# Reshaping a nanobody against an aluminum-induced plant protein

A phenylalanine on one of the target's strands stands out at this site, because the starting nanobody meets both its side chain and its backbone. Around it lie more hydrophobic strand residues, bordered by loops. The target is a seed-plant protein, the aluminum-induced protein with YGL and LRDR motifs, and the sequence shown may be one domain of it. All structures and outcomes here are model predictions rather than laboratory measurements.

Target sequence: MLAVFEKTVANSPEALQSPHSSESAFALKDGSLATHFASVNPNSVTLNFGSSGFVAYSLDNPDPRVPRLFAVVDDIFCLFQGHIENLPFLKQQYGLNKITNEAIIVIEAYRTLRDRGPYPVDKVVRDFHGKFAFILFDSVKKTVFAAADADGSVPFFWGTDAEGHLVFSDNTEMVKKGCAKSYGPFPKGCFFTSSGGLRSFEHPKNELKPVPRVDSSGDVCGATFKVDAETKREGTKMPRVDSSQNWAGHI

Starting nanobody (VHH): QVQLQESGGGLVQAGGSLRLSCAASRSINNFLSTNWYRQPPGMQRELVATIVIGGFINYADSVKGRFTISRDRARNTVYLQMNSLKPEDTGVYYCNALDLDQVTGRPYLYWGQGTQVTVSS

The predicted pose of the binder on its target:
């Protein structure tokens, strides 16, 4: 799978950008990465969101242990990989009576955060027990929400392309084609939101420190992200009757 | 399973118009995308127009301003209105749909059989 979001939707972390961005391996402009994906994956589809970006994925499933799910509810799109092991609990928590899968649960959890606002995103994501990664796009609000499980159990990568767009994929070769050396693994036990950036749901009160990655050539190749025990995030942890105030650091 | 049936092809003079229809065997409301492709004589199939769930519409540069994709949810039908037709628009036109299996959460791609469009000079 591949997702690309333009800057009007999300800003990639600065630490993903490599100082070696002049490498001739930068091959791909707007739409060229989608065309490359289709050429490598002949049984694939692309959903183009106009000026917001696109998603592309293969209809073939190369690893049946990491199933792919896709859902759309009220113009909210979710690409999901893996499993959530506590679906019955989450169905009851979100009041879902109909046929439900992991991608729909993620959408309903997101809608609760967007519309009802008192719940911290880190608490919501922590309630998802399993081996997973997902990308959610709200096409009306122009918002991205992505996360990986606490153990980083499925392949999930992100980066910055030559046009400064945020890229996600489960395939390193695809990310390298779009981002050259400006990419890395999406950090385990973390989530990303358009408004809040990258945060840990395992350590929600701490900031994440970028650590540059070095490839076999000695070049800087994006970053990893580690919990910074020295730096604390300010946050509101209590919902209140007067909590009509905006939770700007979240969704 | 989804069945797709194209219609409305034919012979038309350059500068003329045609409206292609793609009728689906069931509701089109949850199709992730519906697309029109064409295959010119002796060439590979190419994307012409796409409509994505949520209302995103995109066209190939060669048809922008001349072709319009639309849908009628009540009739489960997707249309391609083709205006100012050129001899280069000649080919077999296919619709396809990307559907979501609500039980498995997996997408499936379905193709129509095609309809011939011939634009004479």
């Amino acid at each position: 799978m591949l997702a690309v979001f333009e800057k009007t939707v999300a800003n990639s972390p600065e630490a993903l950008q490599s100082p070696h961005s002049s490498e001739s391996a930068f091959a791909l402009k707007d739409g060229s990465l989608a065309t490359h994906f289709a050429s490598v994956n002949p049984n694939s589809v692309t959903l183009n969101f106009g000026s917001s970006g696109f998603v592309a994925y293969s209809l073939d499933n190369p690893d049946p242990r990491v199933p792919r799910l896709f859902a759309v509810v009220d113009d909210i799109f979710c690409l999901f990989q893996g499993h959530i092991e506590n679906l019955p609990f989450l169905k009851q928590q979100y009041g879902l009576n109909k046929i439900t899968n992991e991608a729909i649960i993620v959408i309903e959890a997101y809608r609760t955060l967007r519309d009802r606002g008192p719940y911290p995103v880190d608490k919501v994501v922590r309630d998802f027990h399993g081996k997973f990664a997902f990308i959610l796009f709200d096409s009306v609000k122009k918002t991205v929400f992505a996360a990986a499980d606490a153990d980083g159990s499925v392949p999930f990568f992100w980066g910055t392309d030559a046009e400064g767009h945020l890229v996600f994929s489960d395939n390193t070769e695809m990310v390298k084609k779009g981002c050259a050396k400006s990419y890395g693994p999406f950090p385990k036990g973390c989530f990303f939101t358009s408004s809040g950036g990258l945060r840990s749901f395992e350590h929600p009160k701490n900031e994440l420190k970028p650590v540059p990655r070095v490839d076999s050539s000695g070049d800087v190749c994006g970053a990893t992200f580690k919990v910074d025990a020295e730096t604390k995030r300010e946050g509101t942890k209590m919902p209140r009757v007067d909590s009509s105030q905006n939770w700007a650091g979240h969704i | 399973q989804v069945q797709l049936q194209e219609s409305g092809g034919g012979l038309v003079q350059a500068g003329g118009s045609l409206r292609l229809s793609c009728a689906a065997s069931r509701s089109i409301n949850n199709f992730l995308s519906t697309n029109w492709y064409r295959q010119p004589p002796g060439m590979q199939r190419e994307l012409v127009a796409t409509i994505v769930i949520g209302g995103f519409i995109n066209y190939a540069d060669s048809v922008k301003g001349r072709f319009t994709i639309s849908r009628d949810r009540a009739r489960n039908t997707v249309y391609l209105q083709m205006n100012s037709l050129k001899p280069e628009d000649t080919g077999v036109y296919y619709c396809n749909a990307l559907d979501l299996d609500q039980v498995t959460g997996r997408p499936y791609l379905y193709w129509g059989q095609g309809t011939q469009v011939t634009v004479s000079s």

Residues are numbered sequentially along each chain, not by an antibody scheme. Each mutant is built from, and compared with, the working design, meaning the best one so far.

## 1. G54T

Gly54, in the nanobody's CDR2 loop, only grazes the target's Asp75. Replacing it with threonine is predicted to hurt binding badly.

The mutant has no reliable bound pose. Glycine allows backbone angles that a branched residue resists, so threonine may distort or crowd the loop. Gly54 stays.

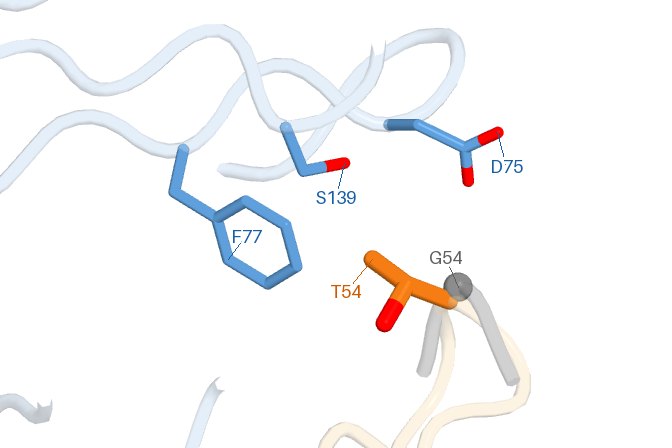
G54T laid onto the earlier design's pose near the target's Asp75, Phe77 and Ser139, with the old residue in gray, the new one in orange and target residues in blue. These views use one predicted model apiece and draw its polar contacts as dashes; some don't hold up in repeat predictions, and the text doesn't count them.

## 2. N58K

Asn58, also in CDR2, rests against the target's Asn48 and hydrogen-bonds to its backbone. With lysine here, the modelled interaction suffers severely.

No convincing complex emerges. A long, charged side chain probably cannot reproduce the close fit of a short amide against the strand, and the mutation is dropped.

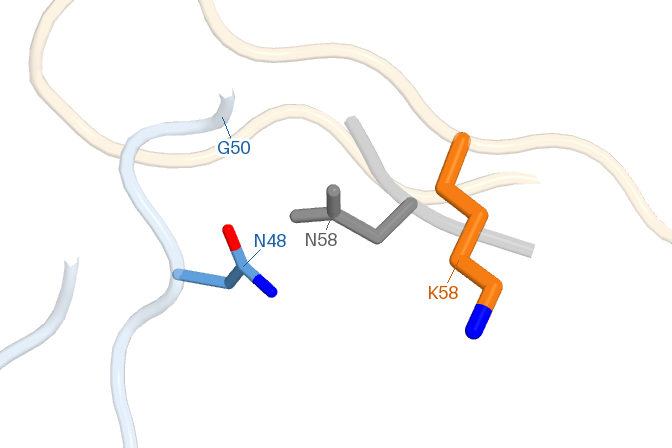
N58K beside the target's Asn48 and Gly50.

## 3. N58E

Glutamate brings the opposite charge to the spot where the nanobody's Asn58 meets the target's Asn48. This variant is predicted to be a much worse binder than the working design.

Again the pose is uncertain. Since both charges fare poorly, the position seems to prefer something short and neutral. Asn58 remains.

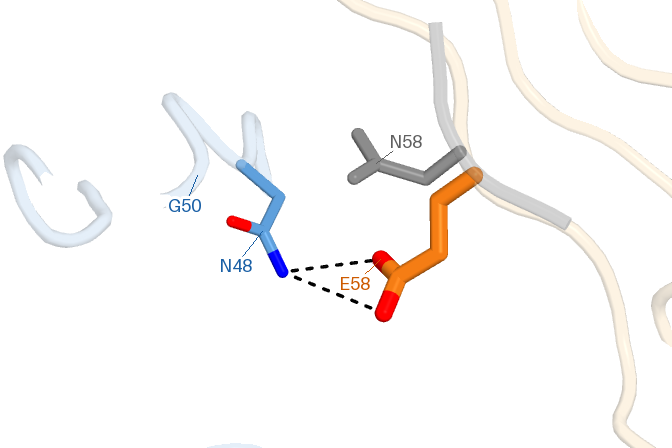
N58E beside the target's Asn48 and Gly50.

## 4. P107A

Pro107, in CDR3, lies against the target's Tyr57 and Leu59. In the model, the change to alanine seems to help a great deal.

Ala107 only brushes those residues, and the nanobody's Leu109 loses touch with the target's Leu59, so the contacts do not explain the gain. Perhaps removing proline's rigid ring lets the loop settle more comfortably. This mutant becomes the working design.

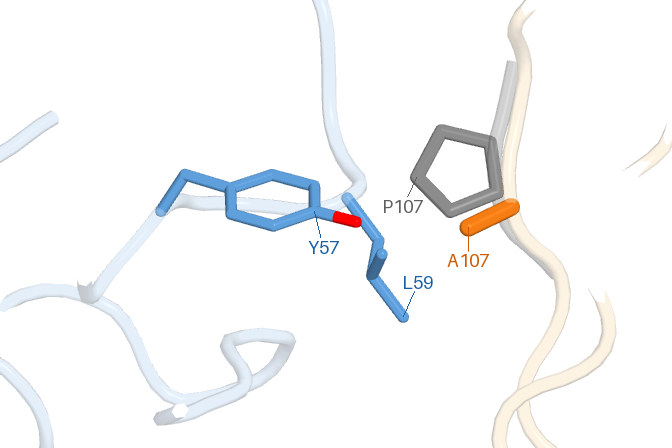
P107A with the target's Tyr57 and Leu59.

## 5. V103A

Consider next Val103 of CDR3, which leans on Ile99 in a target loop. Trimming it to alanine leaves predicted binding about the same.

Ala103 makes only faint contact with the target's Ile99 and Asn101, suggesting that valine's packing contributes little. The working design keeps Val103.

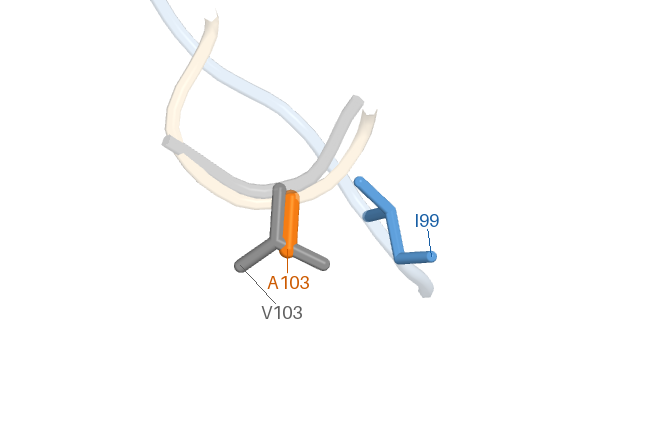
V103A next to the target's Ile99.

## 6. G105V

Gly105 in CDR3 forms a backbone-to-backbone hydrogen bond with the target's Phe70, the phenylalanine introduced above. With valine in its place, the computed interaction suffers heavily.

The model cannot place this mutant with confidence. Valine has the same backbone bonding groups, but its side chain may keep the two chains apart or force another loop shape. Gly105 is retained.

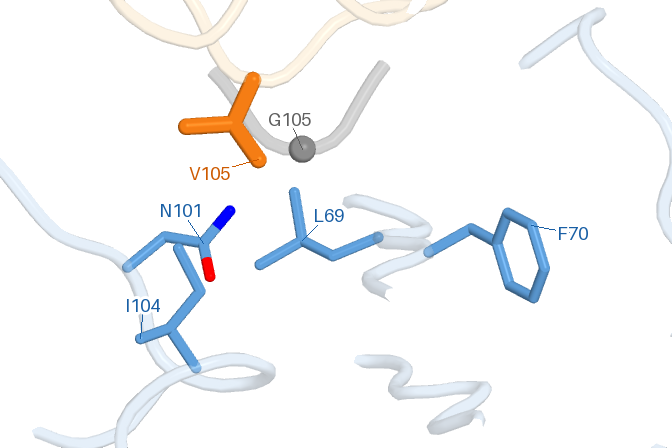
G105V among the target's Leu69, Phe70, Asn101 and Ile104.

## 7. A107V

The nanobody's Ala107 sits just within reach of the target's Tyr57 and Leu59. The valine variant is predicted to be a better binder than the working design.

Val107 nestles against both residues and also reaches the target's Phe70. The nanobody's Leu109 regains contact with the target's Leu59, while its Leu98 loses that contact. Valine plausibly fills this hydrophobic patch better than alanine, without proline's backbone constraint. A107V is carried forward.

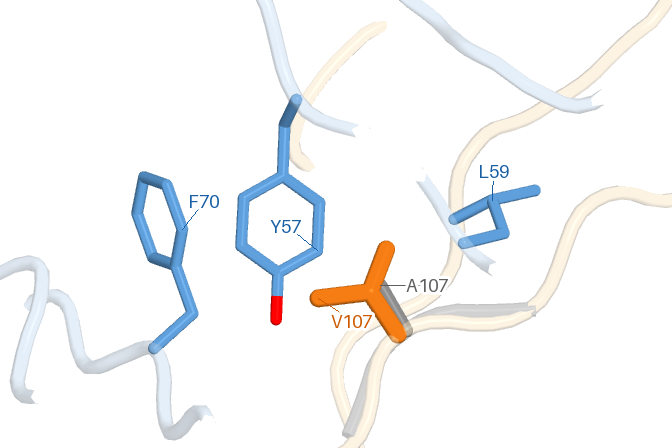
A107V with the target's Tyr57, Leu59 and Phe70.

## 8. Q102W

Gln102 of CDR3 hydrogen-bonds through its backbone to the target's Asn101. Going by the prediction, the change to tryptophan hurts considerably.

Trp102 lies against the target's Val72, but the hydrogen bond is gone. The large ring may shift the loop, costing more than the new hydrophobic contact returns. Gln102 stays.

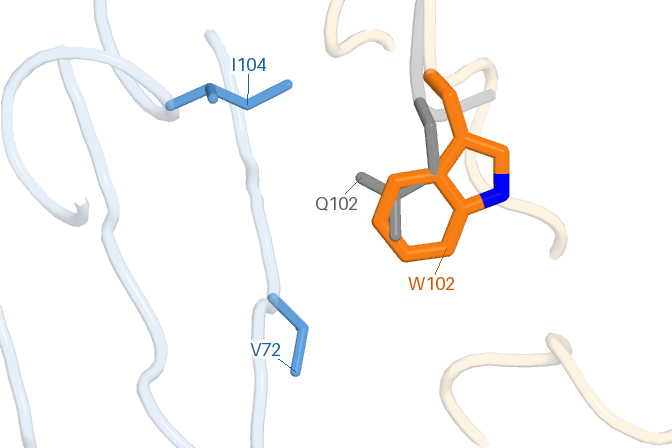
Q102W near the target's Val72 and Ile104.

## 9. V103A with Val107 present

We return to the nanobody's Val103, which still rests on the target's Ile99. In this background, alanine makes no real difference to predicted binding.

Ala103 now just skims the target's Asn101. Giving up the Ile99 contact again appears to cost little, and the working design is unchanged.

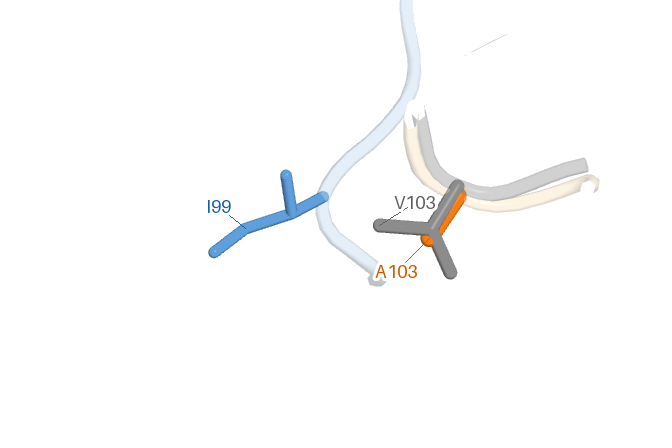
V103A near the target's Ile99.

## 10. L100F, V103E and L109M

These mutations all fall in CDR3. Leu100 touches the target's Phe70 and Ala71, Val103 its Ile99, and Leu109 its Val45 and Leu59. The modelled interaction with the triple mutant suffers greatly.

On the target, Phe100 adds Val72 to its contacts, Glu103 hardly reaches Ile99, and Met109 keeps only Leu59. Elsewhere, the nanobody's Ile53 leaves the target's Val72, and the backbone hydrogen bonds made by Gln102 and Gly105 disappear. CDR3 may have slipped out of position, though no single mutation can be blamed. None is kept.

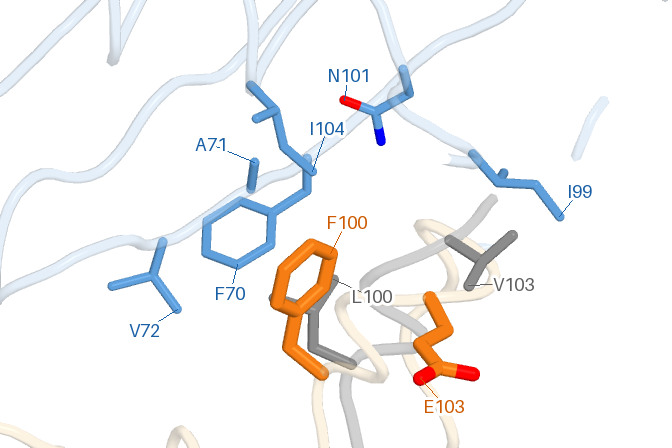
L100F and V103E with the target's Phe70, Ala71, Val72, Ile99, Asn101 and Ile104.

## 11. V103I

Isoleucine adds a carbon to the nanobody's Val103, the neighbor of the target's Ile99. This variant is expected to bind about as well as the working design.

Ile103 keeps that contact, while the nanobody's Ile53 loses the target's Val72. With alanine, valine and isoleucine performing alike, modest size changes seem unimportant here. Val103 remains.

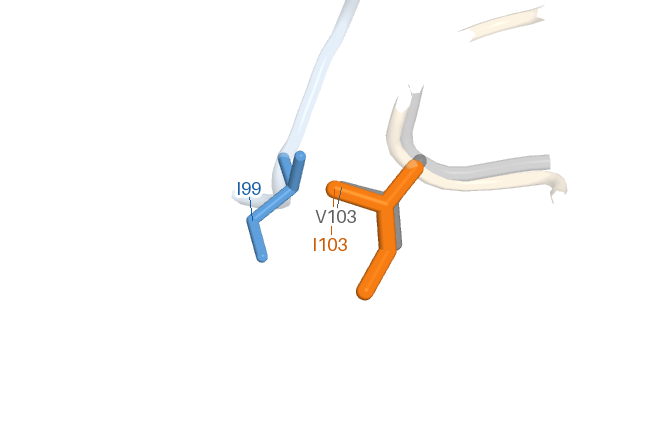
V103I next to the target's Ile99.

## 12. V52W

Val52 in CDR2 sits against the target's Leu47. The change to tryptophan seems to do major harm to predicted binding.

No dependable pose is found. Both side chains are hydrophobic, so the likely problem is too little room for the indole ring. The mutation is discarded.

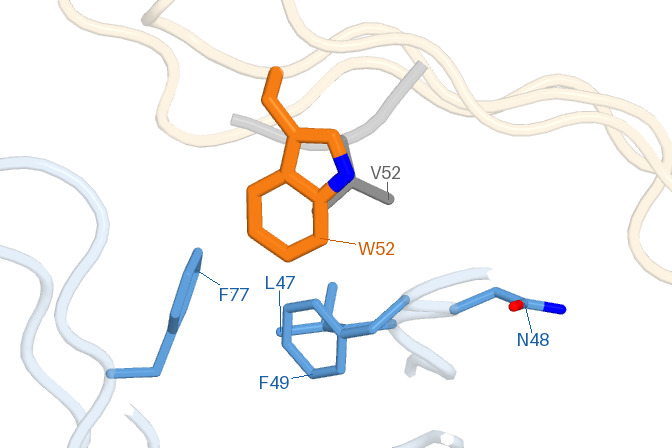
V52W among the target's Leu47, Asn48, Phe49 and Phe77.

## 13. T104S, G105Y and L109T

Now take another CDR3 combination. Thr104 lightly touches the target's Leu69 and Asn101, Gly105 bonds to the backbone of its Phe70, and Leu109 covers its Val45 and Leu59. Together, the mutations are predicted to weaken binding sharply.

The complex has no trustworthy pose. Losing Gly105 is a reasonable suspect given G105V, but this mutant cannot separate the three effects. All are set aside.

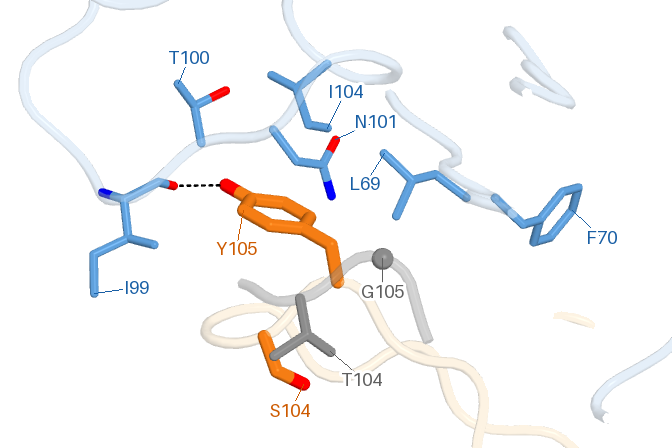
G105Y and T104S near the target's Leu69, Phe70, Ile99, Thr100, Asn101 and Ile104.

## 14. F56W, L98F and L109R

Phe56 in CDR2 contacts the target's Phe49 and Ser139. In CDR3, Leu98 meets the target's Val45 and Leu47, and Leu109 its Val45 and Leu59. With all three replaced, the predicted interaction benefits.

Trp56 keeps the old contacts, extends to the target's Asn48 and Phe77, and hydrogen-bonds to the backbone of Phe49. Phe98 spreads over the target's Ser44, Val45 and Leu59. Arg109 lies along the target's Asn43 and hydrogen-bonds to the backbone of Pro42. The nanobody's Val103 also gains a backbone hydrogen bond to the target's Asn101, while Leu32 in CDR1 loses the target's Val72.

Broader aromatic coverage and new hydrogen bonds could explain the gain, but the credit belongs to the set. All three enter the working design.

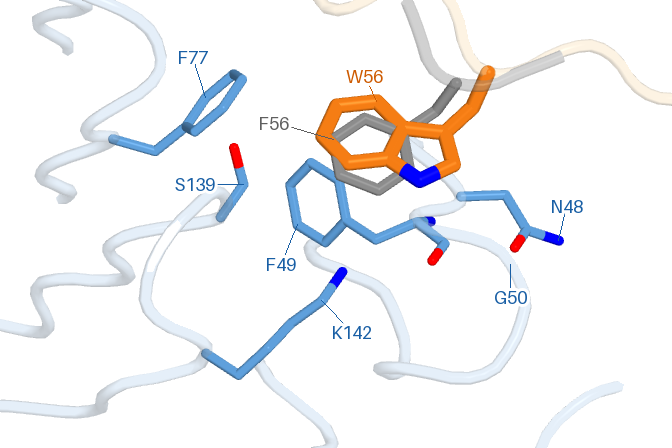
F56W with the target's Asn48, Phe49, Gly50, Phe77, Ser139 and Lys142.

## 15. F98K

Phe98 in CDR3 covers the target's Ser44, Val45 and Leu59. The lysine variant is predicted to be a far worse binder than the working design.

Its pose cannot be assigned confidently. Leucine and phenylalanine both fit this largely nonpolar patch, whereas lysine would probably bury an unpaired charge. Phe98 is kept.

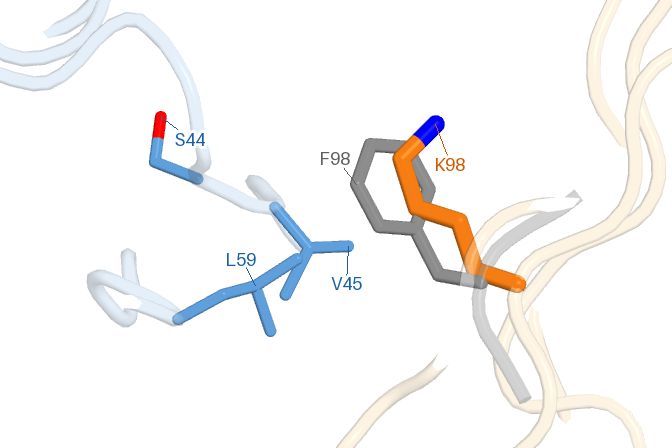
F98K with the target's Ser44, Val45 and Leu59.

## What this target wants from a binder

The best design is mutant 14, which carries F56W, L98F, P107V and L109R relative to the start. It is predicted to bind far better than the starting nanobody, with a confidently modelled interface.

Final nanobody: QVQLQESGGGLVQAGGSLRLSCAASRSINNFLSTNWYRQPPGMQRELVATIVIGGWINYADSVKGRFTISRDRARNTVYLQMNSLKPEDTGVYYCNAFDLDQVTGRVYRYWGQGTQVTVSS

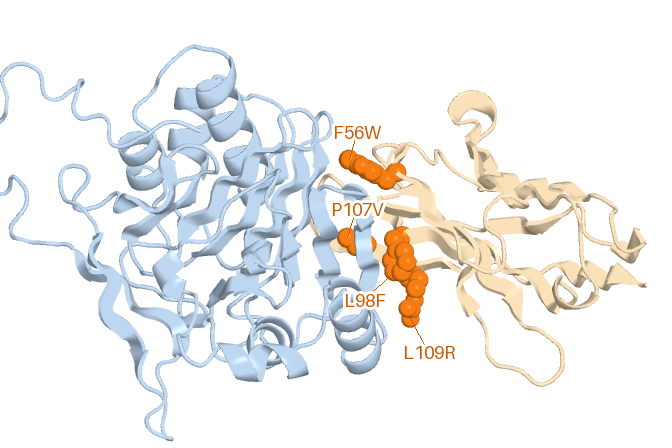
The final complex, with the target in pale blue, the nanobody in pale orange and side chains that differ from the start as orange spheres.

The predictions favor hydrophobic coverage of the target's strands. The nanobody's Leu32, Leu100 and Val107 surround the target's Phe70, while its Val52 and Ile53 cover the target's Leu47, Val72 and Phe77. At nanobody position 107, valine is preferred to alanine, and alanine to proline. Trp56, Phe98 and Arg109 are favored as a group, placing aromatic rings by the target's Phe49 and Val45 and a hydrogen-bond donor by its Pro42.

The models also favor keeping the nanobody's Gly54, Asn58 and Gln102, along with Gly105 for its backbone bond to the target's Phe70. Position 103 tolerates small to medium aliphatic residues. What they disfavor in the binder is a side chain on either of those glycines, tryptophan at 52 or 102, either charge at 58, and lysine at 98.